# Fitting a nanobody to a Stappia TfoX/Sxy protein

A phenylalanine on a loop, just past a lysine, an arginine and a methionine, marks this site on a TfoX/Sxy family protein from Stappia. The binder was a nanobody, numbered sequentially rather than by an antibody scheme. All structures and binding effects here were computed, and none were measured.

Target sequence: MTVGATLEWLSEQLEILGPLRIKRMFGGAGLFASDVMFALEIDGAAYFKVDDATRPDFEAAGSEPFIYRTKVRTVATSYWRVPDHLLDEPDELVEWGGRALAAARREAAAKPAKKRKRKSEE

Starting nanobody: QVQLQQSGGGLVQAGGSLRLSCAASGRLSDDYVMGWFRQAPGKEREFVGGIAAGLGLITYADSVRGRFTISRDDAKATVYLQMNSLKPEDTAVYYCATNRNGYLFTGAQDYDIWGQGTQVTVSS

This is the structural model for those sequences.
């Protein structure tokens, strides 16, 4: 199985961002910093987490979101294709990876903790 | 912490069917995941299939696609694995598993809550 080979390479390029883990999932693999996923591999293509703050950069680079289709719905995900030229630009790849991690962390911080007791939410 | 109680299994002839159950001890979240794994003697646990409730996704490993069906009864907090057209190579201990992350991982090491296991033996 070759799933995750792109993320293995990407994890090596992005190791300056901190300890990273690759976890296999149906359809692909995810790249995690602690419990936060910020990159995704599907069919050998890498995708970075995008939010409103970073989306203009991806649009300007001609990127597009990964679209997930089921029998009943189509969902444009918040993971956008890593522009191909970054794969040959190590310093810039780290910058874009850092933006993806920041976007993923902003999203995680905005969500309520699933394991918090009701009374202990702040 | 949720606990998973498995039932079903047993001995069956090739071509036969069995249904496995995996009951959670408490309410499952709207976005729960449940993976099914199996482990043949001397081998590692391998992904059989699973459900990601939040995505409306049910999926299967290629080796069982078309023969196994996953279904659920949310009122009973139970997930089922219907196994049809069983082959001797399906002989294994079957496990259900879940995790706190809500991702349907295919690697067993990424699950932290496991059922106790149910033996399935398919005779030729």
């Amino acid at each position: 199985m070759t799933v995750g080979a792109t993320l293995e390479w990407l994890s090596e390029q992005l190791e300056i961002l901190g300890p990273l883990r690759i976890k296999r999932m149906f359809g692909g693999a995810g790249l995690f910093a602690s419990d936060v996923m910020f990159a995704l591999e599907i069919d050998g293509a890498a995708y970075f987490k995008v939010d409103d703050a970073t989306r203009p950069d991806f649009e300007a680079a001609g990127s597009e979101p990964f679209i997930y289709r089921t029998k009943v719905r189509t969902v444009a995900t918040s993971y956008w294709r890593v522009p191909d030229h970054l794969l040959d630009e190590p310093d810039e790849l780290v910058e874009w990876g850092g933006r993806a991690l920041a976007a993923a962390r902003r999203e995680a911080a905005a969500k309520p903790a699933k394991k918090r007791k009701r009374k202990s939410e702040e | 912490q949720v606990q998973l109680q498995q039932s079903g299994g047993g001995l069956v002839q090739a071509g036969g069917s069995l249904r496995l159950s995996c009951a959670a001890s408490g309410r499952l979240s709207d976005d729960y995941v449940m993976g099914w794994f199996r482990q043949a003697p001397g081998k590692e646990r391998e992904f059989v299939g699973g459900i990601a409730a939040g995505l409306g996704l049910i999926t299967y490993a290629d080796s069982v696609r078309g023969r196994f069906t996953i279904s659920r009864d949310d009122a009973k907090a139970t997930v089922y694995l219907q196994m049809n057209s069983l082959k001797p190579e399906d002989t294994a201990v079957y496990y259900c598993a879940t995790n706190r992350n809500g991702y349907l991982f295919t690697g067993a090491q990424d699950y932290d809550i496991w059922g106790q296991g149910t033996q399935v033996t398919v005779s030729s």

Initially, the nanobody's CDR3 lay along target K23 to F26, forming backbone hydrogen bonds and reaching F32 and M37, while CDR2 touched F26. Each step modified the working design, the best so far.

## 1. L55E/F105I

Predicted binding was much weaker, and no reliable pose emerged. In CDR2, L55 had only grazed target T70 and R73, whereas F105 in CDR3 had rested against K23, M25 and F32. Branched isoleucine may have covered that surface poorly, though the new glutamate could also have been responsible.

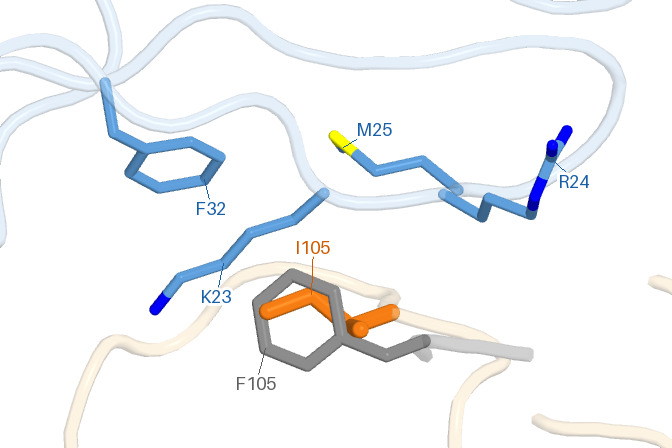
F105I is shown beside target K23, R24, M25 and F32, with the old side chain gray, the new one orange and target residues blue. Only one of the repeated predictions is pictured each time, with dashes for its possible hydrogen bonds; the text goes by what most predictions agree on, which may be fewer bonds.

## 2. L57V

This swap left predicted affinity essentially unchanged. The shorter CDR2 side chain kept leucine's contact with target F26 and also touched Y68, suggesting that either hydrophobic shape fitted. The starting nanobody remained the working design.

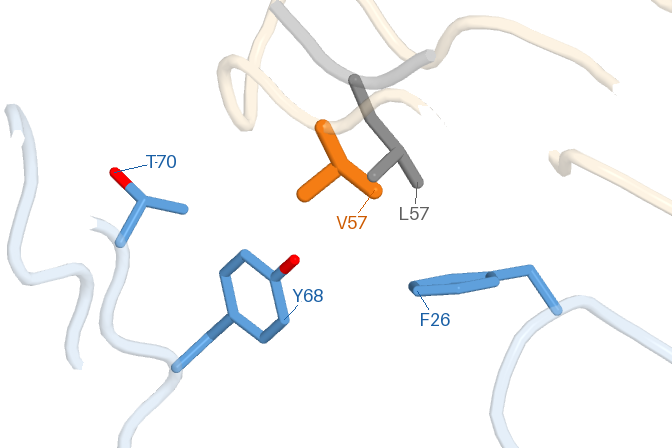
L57V is shown with target F26, Y68 and T70.

## 3. L57D/G107Q

The modelled interaction got stronger, and both swaps were carried forward. D57 left target F26 to lie against Y68 and hydrogen-bond with it. In CDR3, glutamine packed against R24, which glycine had scarcely reached. The pose also shifted, giving binder N101 a hydrogen bond to K23 and contact with F32, so the gain had several possible sources.

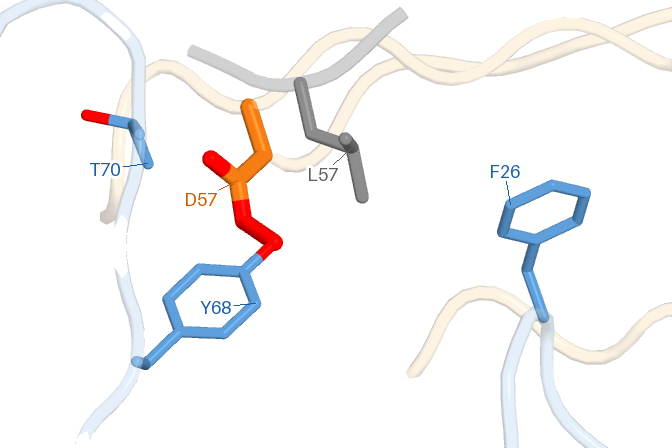
L57D is shown with target F26, Y68 and T70.

## 4. L55M/N101L/Q107D

Predicted affinity rose, and all three swaps joined the working design. M55 kept leucine's contact with target Y68 and added a backbone hydrogen bond to R73. In CDR3, L101 rested against D35, giving up asparagine's F32 contact and its hydrogen bonds to K23 and the D35 backbone. D107 stayed against R24, where a negative charge plausibly suited the arginine. Their individual contributions were unresolved.

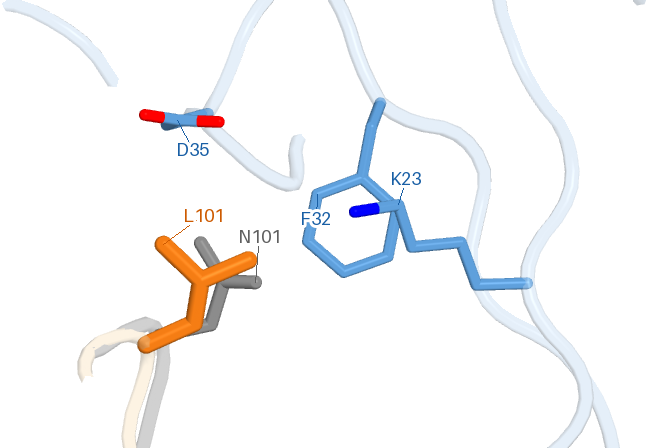
N101L is shown with target K23, F32 and D35.

## 5. D107W

Predicted binding became far weaker. Aspartate had sat against target R24, but the tryptophan variant had no dependable pose. Since neutral glutamine had fitted here earlier, the indole's bulk may have mattered beyond the lost charge.

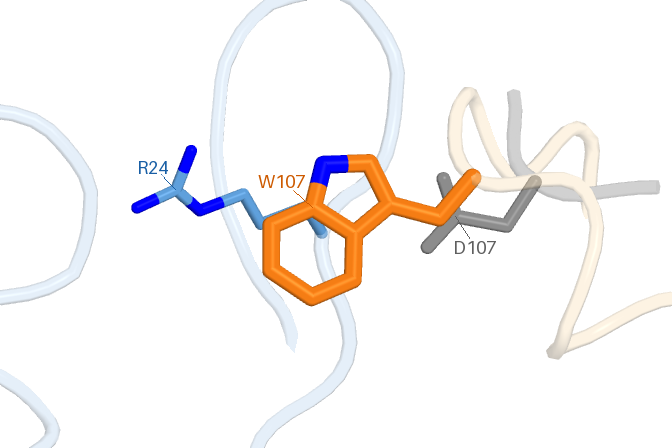
D107W is shown beside target R24.

## 6. Y103W

The modelled interaction weakened sharply with this single CDR3 swap. Tyrosine had nestled against target M25, F32 and M37, while tryptophan left the complex without a convincing arrangement. That hydrophobic patch apparently needed more than aromatic character, perhaps tyrosine's smaller ring or its hydroxyl.

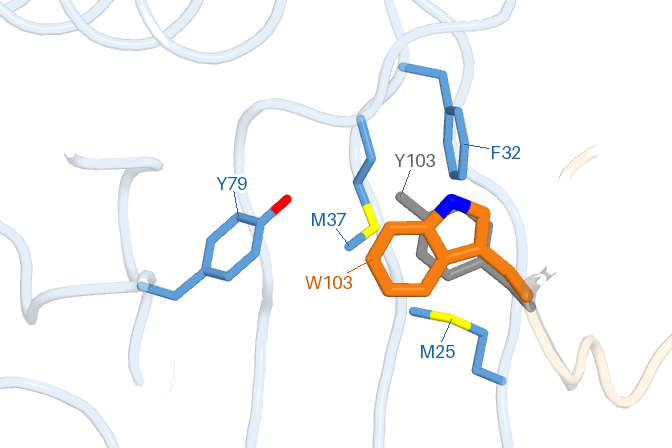
Y103W, overlaid on the earlier design's pose, is shown with target M25, F32, M37 and Y79.

## 7. T59P/F105G/D110E

Predicted affinity fell steeply, and the pose became uncertain. T59 in CDR2 had touched target F26, while D110 in CDR3 had met K23. Glycine removed the F105 ring from K23, M25 and F32, a plausible cause, but proline's backbone constraint and glutamate's extra length could also have hurt.

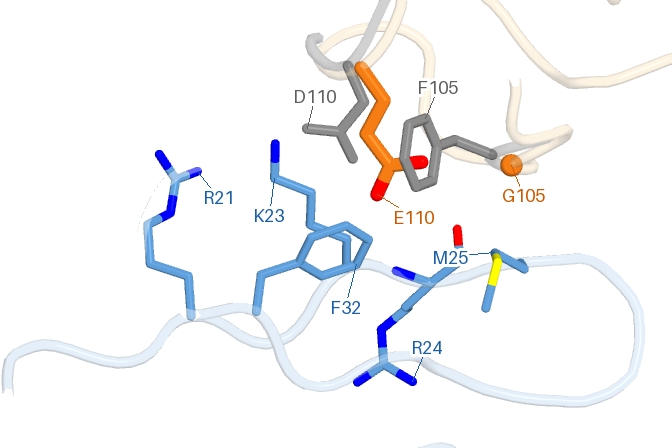
D110E and F105G, overlaid on the earlier design's pose, are shown with target R21, K23, R24, M25 and F32.

## 8. D57S/D107N

This pair made predicted binding much weaker. Serine lost D57's packing and hydrogen bond with target Y68, and asparagine lost D107's hold on R24. Asparagine is about the size of aspartate, so charge may have mattered at 107, although the paired swaps prevented a firm conclusion.

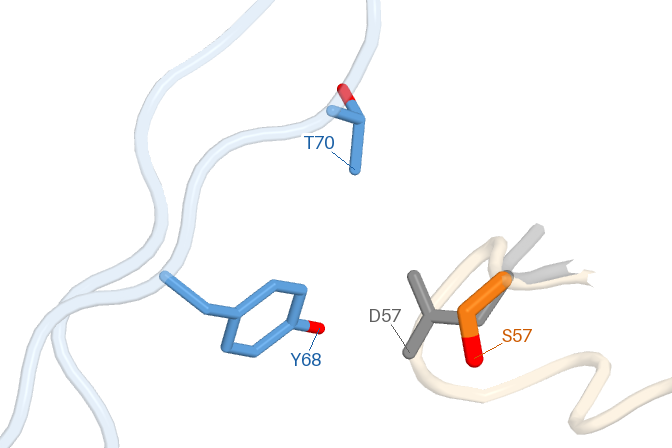
D57S is shown with target Y68 and T70.

## 9. F105Y/T106L

The modelled interaction got considerably weaker. Y105 retained target K23 and M25 but lost F32. Its CDR3 neighbour L106 kept threonine's backbone hydrogen bond to R24 and its F26 contact, while trading packing against M25 for R24. Binder D57 also stopped packing against Y68. Although binder L104 regained a backbone hydrogen bond to F26, this apparently could not offset the poorer side-chain fit.

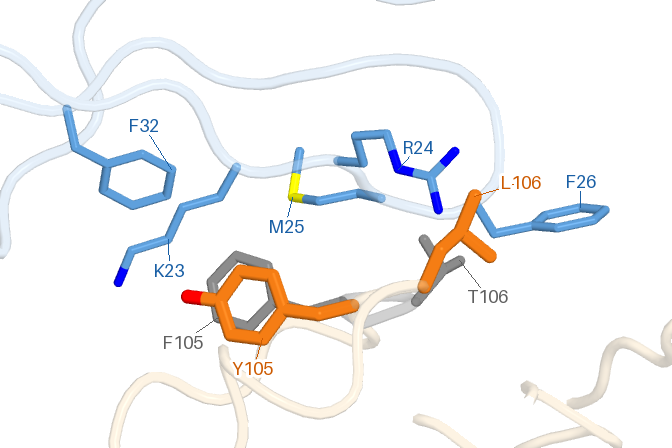
F105Y and T106L are shown with target K23, R24, M25, F26 and F32.

## 10. D31N/D107G

A large fall in predicted affinity followed. D31 in CDR1 had only brushed target K114, and asparagine made no lasting contact. Glycine at 107 largely withdrew from R24. The pose shifted, breaking M55's hydrogen bond to target R73 and D57's contacts with Y68. Losing a CDR3 side chain may thus have unsettled CDR2, though D31N was not ruled out.

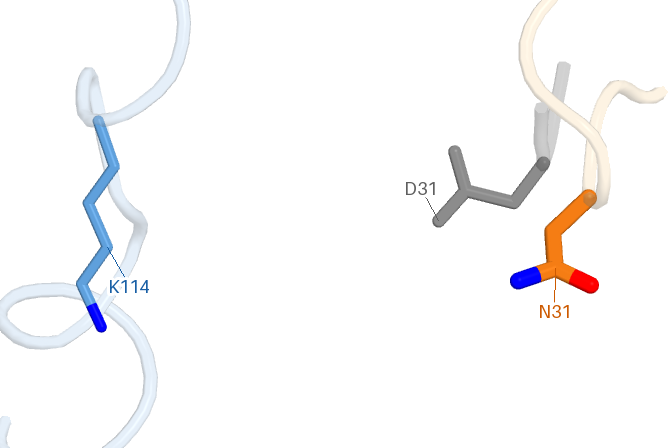
D31N is shown beside target K114.

## 11. G56V/L101R/F105A

Predicted binding was far weaker, with no trustworthy pose. G56 in CDR2 had skimmed target R73, and valine may have restricted that loop. Arginine replaced the leucine beside D35, offering a complementary charge but more length. Alanine stripped away the ring covering K23, M25 and F32, making F105 a recurring suspect, though never an isolated one.

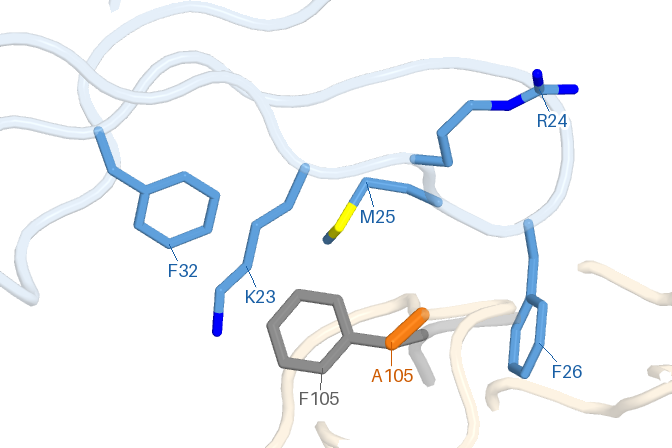
F105A is shown with target K23, R24, M25, F26 and F32.

## 12. D57L/Y103D

The modelled interaction became much weaker, and the nanobody found no clear placement. Leucine removed the D57 side chain that had hydrogen-bonded to target Y68. Aspartate replaced the ring against M25, F32 and M37 with a small charged group, probably a poor match for that hydrophobic patch.

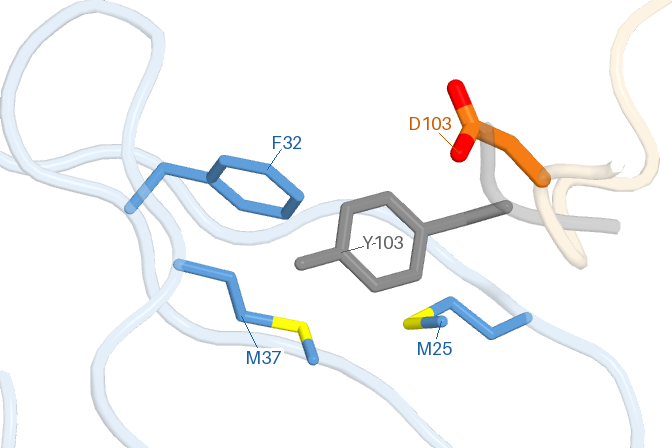
Y103D is shown with target M25, F32 and M37.

## 13. D57L

On its own, this swap raised predicted affinity and entered the working design. The restored leucine gave up aspartate's contacts with target Y68 and made no persistent ones itself, but binder M55 gained a backbone hydrogen bond to Y68. The benefit may therefore have been indirect, through how CDR2 settled. The result also pointed to Y103D as the damaging swap in step 12.

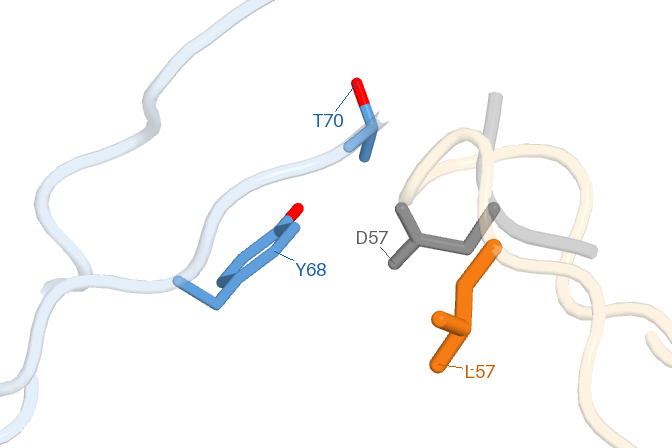
D57L is shown with target Y68 and T70.

## 14. Y103F/D107N

Predicted affinity dropped sharply. Without the hydroxyl, F103 kept target M25 and M37 but lost F32, and N107 again let go of R24. In the shifted pose, binder L104 met F26, but M55 lost its hydrogen bond to Y68 and L101 left D35. Either conservative swap could have displaced the loops.

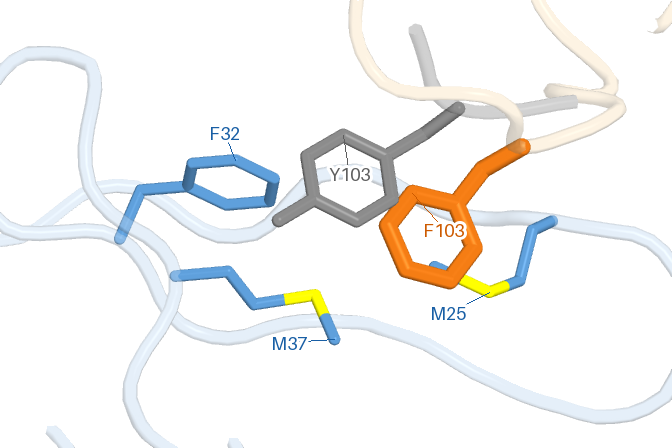
Y103F is shown with target M25, F32 and M37.

## 15. Y103F/L104W/D110E

Predicted binding was much weaker, and no credible pose remained. The swaps removed the hydroxyl from the ring against target M25, F32 and M37, enlarged a CDR3 leucine that had barely reached M25 and F26, and lengthened the acid beside K23. Crowding was possible, but the earlier contacts could not identify the cause.

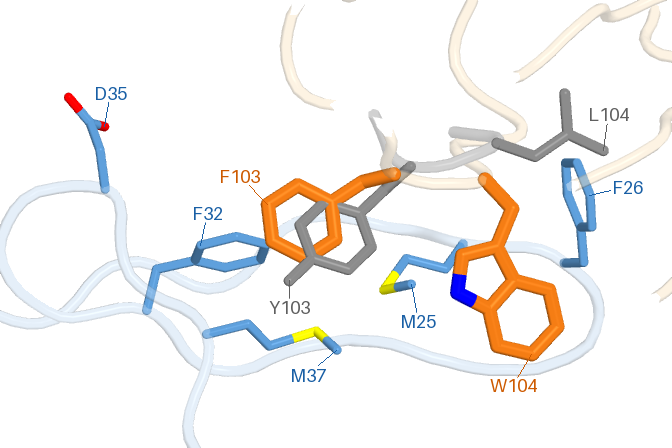
Y103F and L104W are shown with target M25, F26, F32, D35 and M37.

## What this target wants

The best design came from step 13 and differed from the start by L55M/N101L/G107D. Its predicted binding was far stronger than the starting nanobody's, with a confidently modelled interface.

Final nanobody: QVQLQQSGGGLVQAGGSLRLSCAASGRLSDDYVMGWFRQAPGKEREFVGGIAAGMGLITYADSVRGRFTISRDDAKATVYLQMNSLKPEDTAVYYCATNRLGYLFTDAQDYDIWGQGTQVTVSS

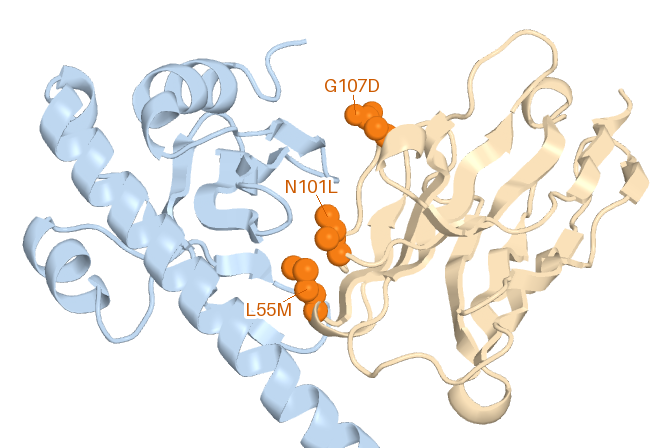
The whole final complex is shown with the target pale blue, the binder pale orange and side chains that differ from the start as orange spheres.

The predictions favored an interface carried by CDR3, with tyrosine at 103 against target M25, F32 and M37, and phenylalanine at 105 across K23, M25 and F32. T106 paired its backbone with R24 and touched M25 and F26. Short acids at 107 and 110 sat beside R24 and K23 respectively, and leucine at 101 met D35.

In CDR2, they favored methionine at 55, packed against target Y68 with backbone hydrogen bonds to Y68 and R73, and threonine at 59 against F26. At 57, leucine was ultimately preferred to aspartate despite making no stable contact.

The clearest things to avoid were tryptophan at 103 or 107 and aspartate at 103. Every variant that replaced F105, lengthened D110, or changed D107 to asparagine or glycine also had much weaker predicted binding, though those swaps were only tested alongside others.